Redesigning a nanobody against a bacterial helix-turn-helix protein

The starting design was a 123-residue nanobody modelled against a DNA-binding helix-turn-helix protein from Abiotrophia defectiva, with two of its loops, CDR2 and CDR3, making the main contacts. The structures and the changes in binding described here were all computed, and none was checked by experiment.

Target sequence, possibly one domain of the protein: MLKDDHSVGSNIRDIREQLGISKVGLAERIGIHRNAVAKIESGERKLNQKGLKVFARALGVTVQDILAGI

Starting nanobody: QVQLVESGGGLVQAGGSLRLSCAASGATFSIAVMTWFRQAPGKEREFVAAVLIGSGATTYLPSVKGRFTISRDNAKNTVYLQMSSLKPEDTAVYYCGGAIRFRSRKAEGYDYWGQGTQVTVSS

Here is the predicted structure of the unmutated complex.
Amino acid sequence: MLKDDHSVGSNIRDIREQLGISKVGLAERIGIHRNAVAKIESGERKLNQKGLKVFARALGVTVQDILAGI
Amino acid sequence: QVQLVESGGGLVQAGGSLRLSCAASGATFSIAVMTWFRQAPGKEREFVAAVLIGSGATTYLPSVKGRFTISRDNAKNTVYLQMSSLKPEDTAVYYCGGAIRFRSRKAEGYDYWGQGTQVTVSS
Repeated sequence: MLKDDHSVGSNIRDIREQLGISKVGLAERIGIHRNAVAKIESGERKLNQKGLKVFARALGVTVQDILAGI
Repeated sequence: QVQLVESGGGLVQAGGSLRLSCAASGATFSIAVMTWFRQAPGKEREFVAAVLIGSGATTYLPSVKGRFTISRDNAKNTVYLQMSSLKPEDTAVYYCGGAIRFRSRKAEGYDYWGQGTQVTVSS
């Protein structure tokens, strides 16, 4: 869970929570299972460039927002 | 180094409006989120509103949603909090916080702070 406080996954989680979006809600926006969102947020599963764009769009933010501080 | 300076506070009657400003200077390109917090006497700092610098996405404390609007003027490196329909319970010192990355709505997640501006709402 907290393997890397400056990871893409932790930034996604922090943004999602700050914007008030549930994990299930994010999963629905993307069209994946909430377990996949959980694995991405924990860093267990990595995103490529396409995945970063998908998550940014679903959150209503930019890839730069997701990469902040990394 | 980033410096944040709040202004615009004052005394206002219930139902009134105020606009707070937070002017940022220094290495401001590193800031990912700007947030207003408030602190009433004897209480902890409370999240009020945040704006993500890259996207402009905003989020609000539920009790101020619809009454307060956070915005940013990129040309002036200034973040505003437009407050309307003010209530006595909004009385607090309002602080502008800046963070290099998103951590939480808690004050501990912020890297830079202003000195605060007092807002007093009289009945």

Residues are numbered sequentially along each chain, with no antibody numbering scheme. In CDR2, L52 and T59 rested on the target's L19, T59 also bonded to target Q18, and G54 and S55 hydrogen-bonded to target D65. In CDR3, R101 formed a salt bridge with target D14, F102 lay across target D14, I15 and D65, and R105 and Y110 bonded to target Q18.

Introduced into the starting design, S55D produced a predicted loss in binding. The serine had sat against the target's V61 and hydrogen-bonded to its D65 through both backbone and side chain. The variant could not be placed reliably on the target, plausibly because aspartate is larger and brings a negative charge next to D65.

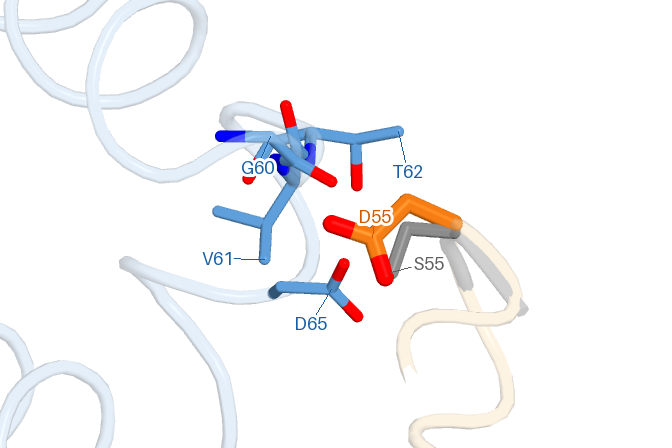
S55D laid onto the earlier pose near target V61 and D65, with the old side chain gray, the new one orange and target residues blue. Each close-up shows one of several predicted models, with close polar atoms joined by dashes; only those that persist from model to model count as bonds in the text.

The binder bearing L52V was predicted to stick less well than the starting design. Leucine had made a hydrophobic contact with the target's L19. Valine is shorter and may not reach, though the variant's position was too uncertain to tell.

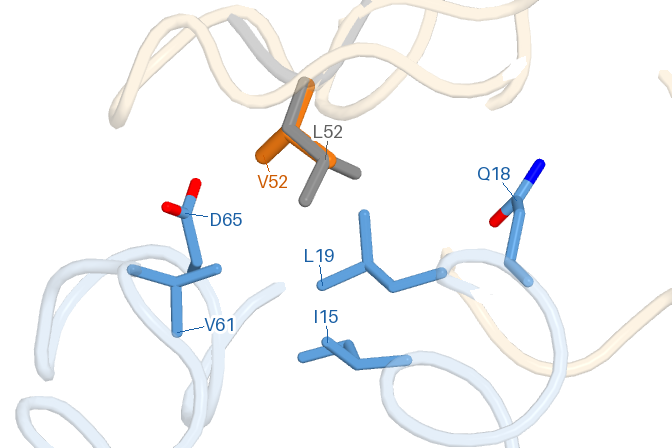
L52V laid onto the earlier pose near target I15, Q18 and L19.

For S55Y, the computed verdict was a loss, with no dependable binding arrangement. Tyrosine keeps a hydroxyl but carries it at the far end of a ring, probably too bulky for the spot between the target's V61 and D65.

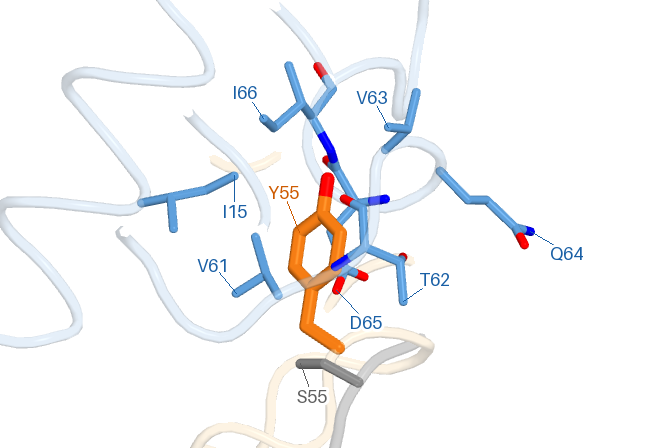
S55Y laid onto the earlier pose near target V61, T62 and D65.

Once S104W was in the sequence, predicted affinity was lower. This CDR3 serine had only grazed the target's Q18, so lost contacts hardly explain why the modelled complex became uncertain. The large tryptophan may have disturbed the loop.

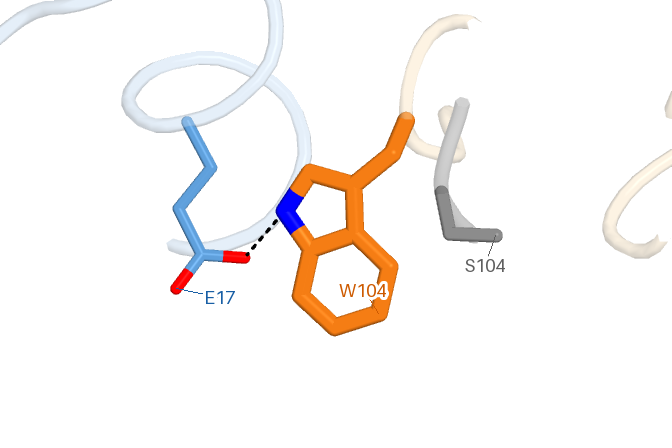
S104W beside target E17.

Honestly, F102W+R103K+R105E looked like a step backward in the prediction. It enlarged the ring lying on the target's I15, replaced an arginine that skimmed target D14, and reversed the charge of the residue bonded to target Q18's backbone. Glutamate may be unwelcome near such an acidic helix, but no clear complex emerged and the three swaps could not be separated.

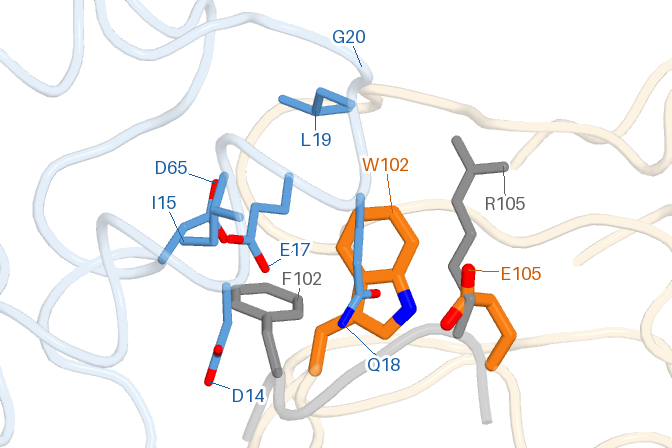
F102W and R105E near target D14, I15, E17 and Q18.

Put into the starting design, L52R+I100A+F102L reduced predicted binding and left the placement in doubt. A charge replaced the leucine against the target's L19, the ring over target I15 disappeared, and a residue brushing target A68 and G69 shrank. Any of these could have mattered.

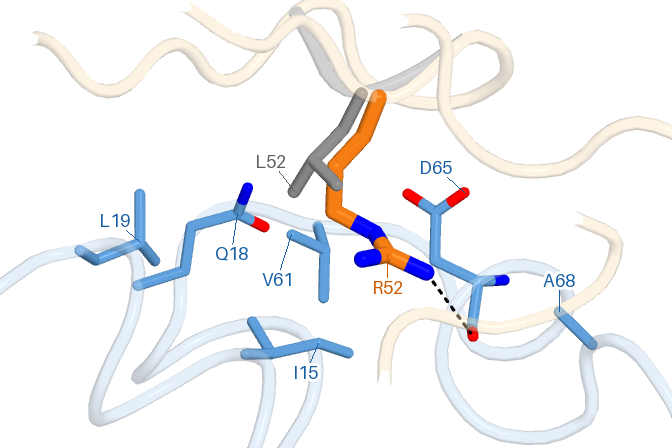
L52R near target I15, L19 and D65.

The binder with L52E+R101L was expected to hold on less well, and it had no trustworthy fit. R101 had bonded to the target's D5 backbone and N11, touched H6 and paired with D14. Leucine cannot make those polar bonds, and glutamate is a poor chemical match for target L19, so both swaps were suspects.

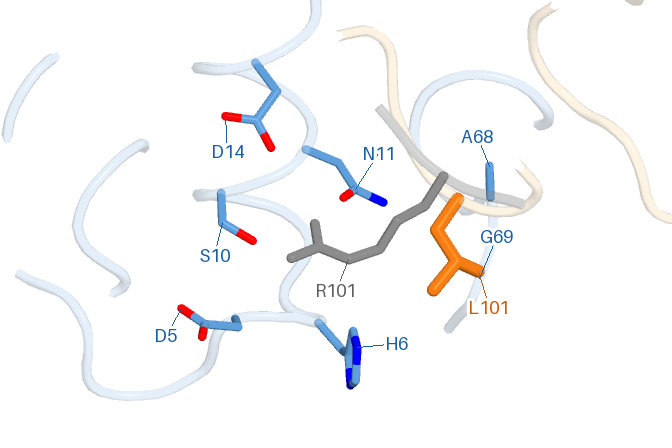
R101L laid onto the earlier pose near target D5, H6, N11 and D14.

The computed verdict on T35S+T58R+R101N was a loss. T35, in CDR1, and T58 had been only marginally in touch with the target's Q18 and L19, respectively. Asparagine lacks the reach and charge that R101 used to pair with target D14, which is a possible cause, but the uncertain model could not settle it.

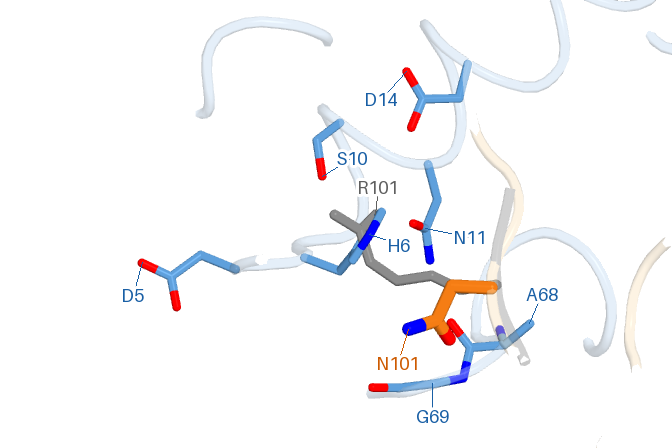
R101N near target D5, N11 and D14.

With T35Y+R101M in place, predicted affinity fell and the binder's location was unclear. Methionine keeps much of arginine's length but cannot form a salt bridge to the target's D14. Tyrosine also added bulk near target Q18, so the blame could not be assigned.

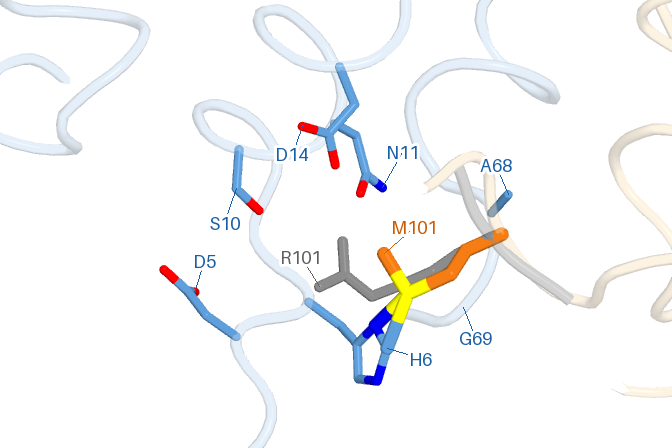
R101M near target H6, N11 and D14.

On its own, F102L looked like a step backward in the modelling, and it gave no convincing complex. Leucine stays hydrophobic, but it may cover the target's D14, I15 and D65 less well than the flat ring did, while offering the two acids no polar partner.

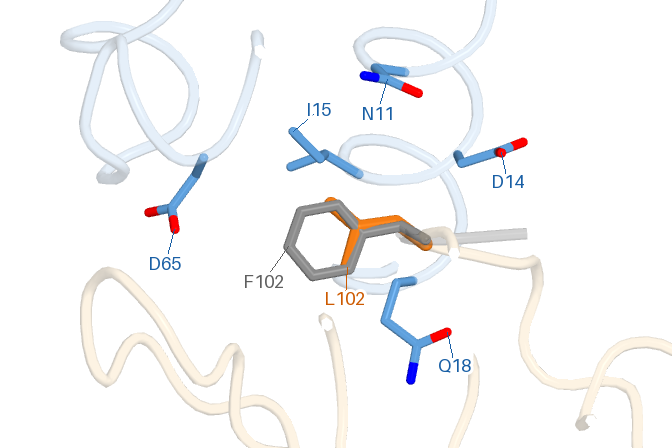
F102L near target D14, I15 and D65.

Introduced into the starting design, F102N produced a predicted gain and became the best design so far. Asparagine kept the contact with the target's I15, gave up the one with D14 and added a hydrogen bond to D65's backbone. Nearby, binder R101 gained contact with target G69, and the backbone of binder R103 bonded to target Q18. Set beside leucine, which is similar in size, this suggested that the position benefits from a hydrogen-bond donor.

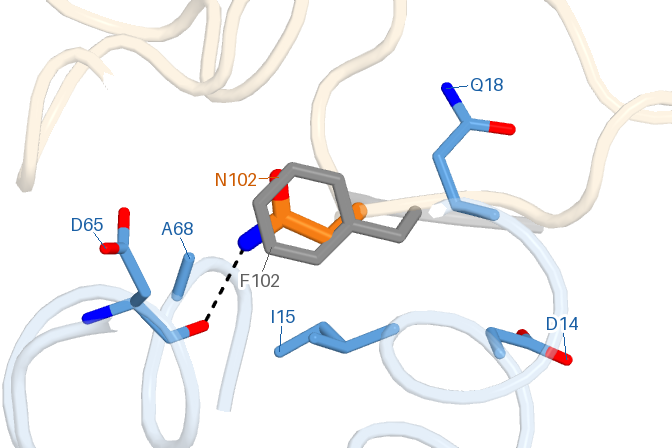
F102N near target I15 and D65.

The binder bearing G54S+N102H was predicted to stick better than the F102N design, and both swaps were carried forward. Glycine's backbone bond to the target's D65 gave way to serine's bonds with target T62 and Q64, plus close contact with Q64. Histidine kept the bond to target D65's backbone and lay against both I15 and D65, seemingly combining a flat ring with a donor. Either swap could have supplied the gain.

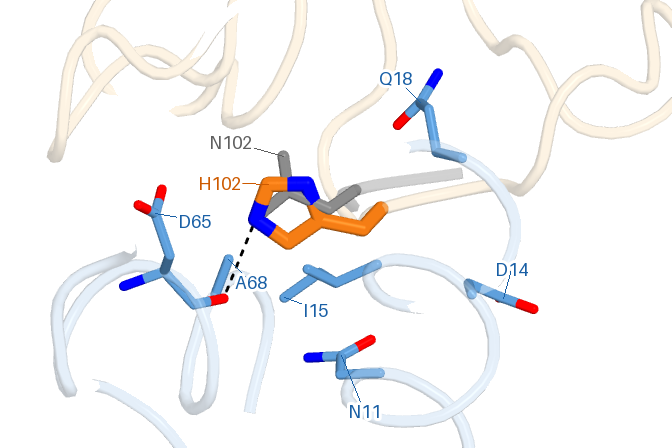
N102H near target N11, I15 and D65.

For S55N, the computed verdict was a large loss, with no reliable placement. The serine was still touching the target's V61 and bonding to its D65. Asparagine is neutral and can donate hydrogen bonds, so charge could not be the whole story at this position. Aspartate, tyrosine and asparagine are all larger than serine, which points to limited room.

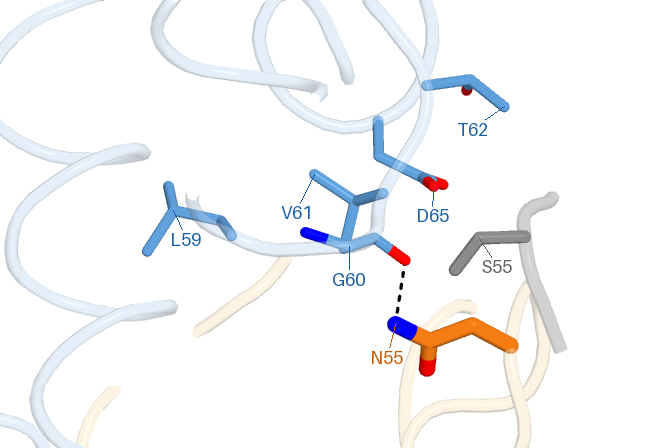
S55N near target V61, T62 and D65.

Once S104G was in the sequence, predicted affinity was higher, and this variant became the best design so far. By now residue 104 had a backbone bond to the target's Q18, which glycine preserved, while binder Y110 lost its bond to Q18. The contacts did not explain the gain.

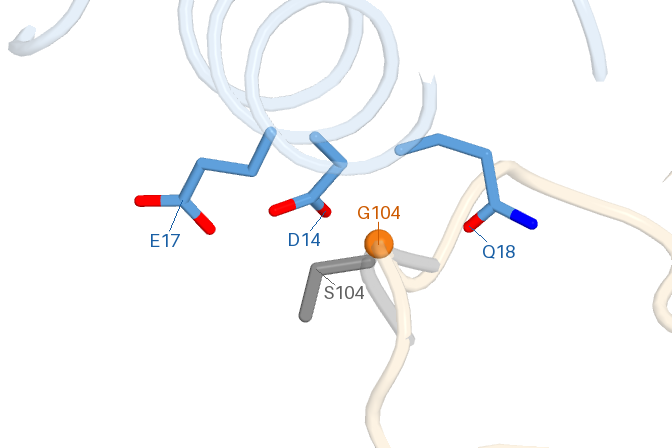
S104G near target D14, E17 and Q18.

Honestly, S54I+I100A+K106S looked like a big step backward in the prediction. Isoleucine traded serine's hydrogen bonds to the target's T62 and Q64 for packing against Q64 and D65. A100 still skimmed target A68 and G69, and S106 lost lysine's faint contact with target E17. The lost bonds, the lost charge or a change in loop shape could each have contributed.

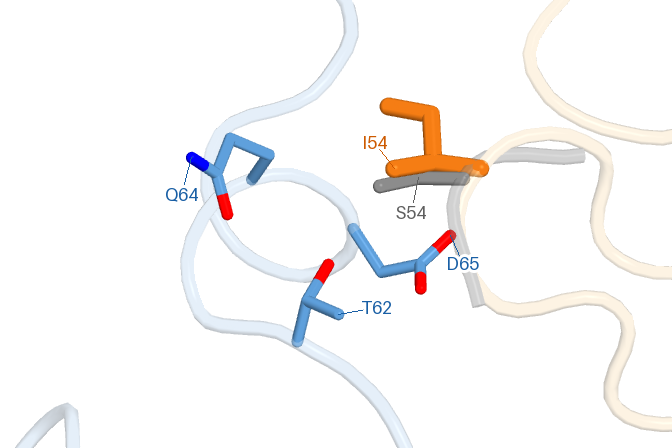
S54I near target T62, Q64 and D65.

Introduced into the best design so far, S54I+A57L+G104S produced a predicted gain, and all three swaps were kept. I54 again lay against the target's Q64 and D65, so isoleucine there need not be harmful. Where alanine had just brushed target G60 and V61, L57 reached target L19 and G60, a natural fit for a hydrophobic side chain. The restored S104 kept the backbone bond to target Q18 and added contact with E17.

The rest of the interface shifted too. Binder H102 gained contact with target N11 and another bond to D65, and the backbone bond from binder R103 to target Q18, which had lapsed, returned. Meanwhile, binder A50 lost touch with target Q18, and binder L52 with target I15 and D65. This variant alone could not show which swap mattered most.

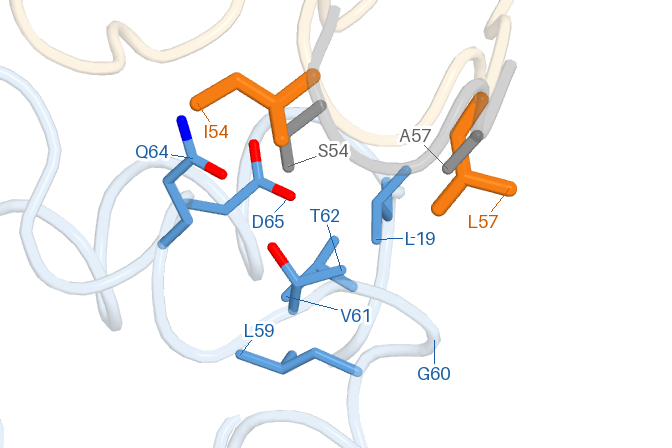
S54I and A57L near target L19, G60, Q64 and D65.

The binder bearing H102K was predicted to stick far worse than the best design so far, and its position became uncertain. Histidine had fitted against the target's N11, I15 and D65, with hydrogen bonds to N11 and D65. Lysine might seem suited to an acidic neighborhood, but its long, flexible chain probably could not reproduce the short-range bonding of asparagine or histidine.

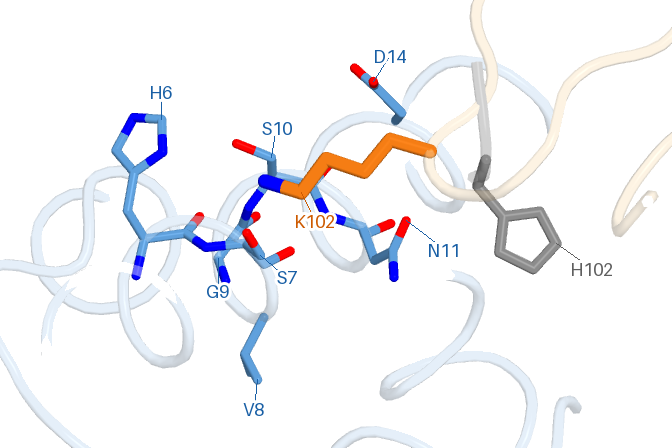
H102K laid onto the earlier pose near target S10, N11 and D14.

For S104G in this newer background, the computed verdict was a large loss. Glycine kept the backbone bond to the target's Q18 but lost the contact with E17. Binder H102 also stopped packing against target N11, and binder R103 lost its bond to target Q18. The same swap had helped earlier, so serine's value apparently depended on the residues at 54 and 57, perhaps through how they seated the binder.

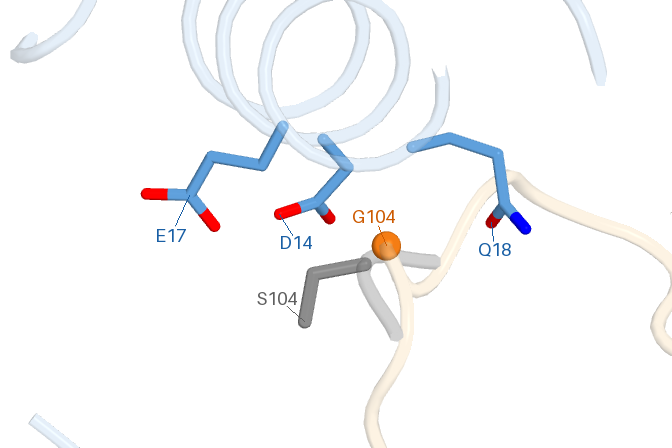
S104G beside target E17 and Q18.

With I54T+R101N+R103H in the sequence, predicted affinity was much lower and no credible complex emerged. The swaps shrank the side chain against the target's Q64 and D65 and removed two arginines, one touching target G69 and one bonded through its backbone to target Q18. Losing positive charge near an acidic surface may have hurt, but no swap was tested alone.

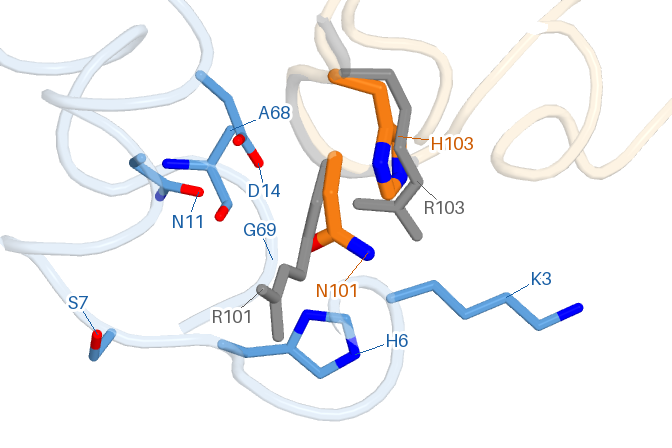
R101N and R103H near target N11, D14 and G69.

The best design overall was the one produced by S54I+A57L+G104S. It differed from the start by G54I+A57L+F102H, had a confidently modelled interface and was predicted to bind far better.

Final nanobody: QVQLVESGGGLVQAGGSLRLSCAASGATFSIAVMTWFRQAPGKEREFVAAVLIISGLTTYLPSVKGRFTISRDNAKNTVYLQMSSLKPEDTAVYYCGGAIRHRSRKAEGYDYWGQGTQVTVSS

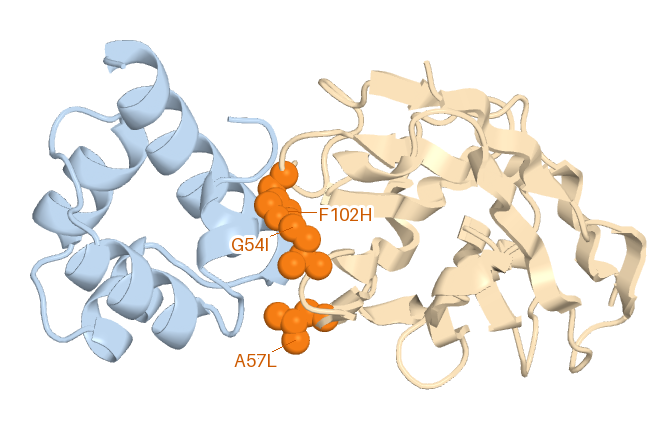
The whole final complex, with the target pale blue, the binder pale orange and the side chains that differ from the start as orange spheres.

Against this target, the predictions favor a binder that bridges the helix carrying N11 through L19 and the stretch from G60 to G69. Binder position 102 joins the two and does best with a compact hydrogen-bond donor, such as asparagine or histidine, that lies on target I15 and bonds to D65's backbone. Leucine and lysine there are disfavored. Target Q18 is the other hub, held by binder T59, R105 and the backbones of R103 and S104.

In CDR2, the predictions favor a small serine at 55 against target V61 and leucine at 52. The best combination also has hydrophobic side chains at 54 and 57, covering target Q64, D65, L19 and G60. With that pair present, position 104 prefers serine, although glycine did better in an earlier background. The changes to avoid are extra bulk at 55, tryptophan at 104 and, more tentatively, removal of the CDR3 arginines, which were only ever replaced alongside other swaps but never with a predicted gain.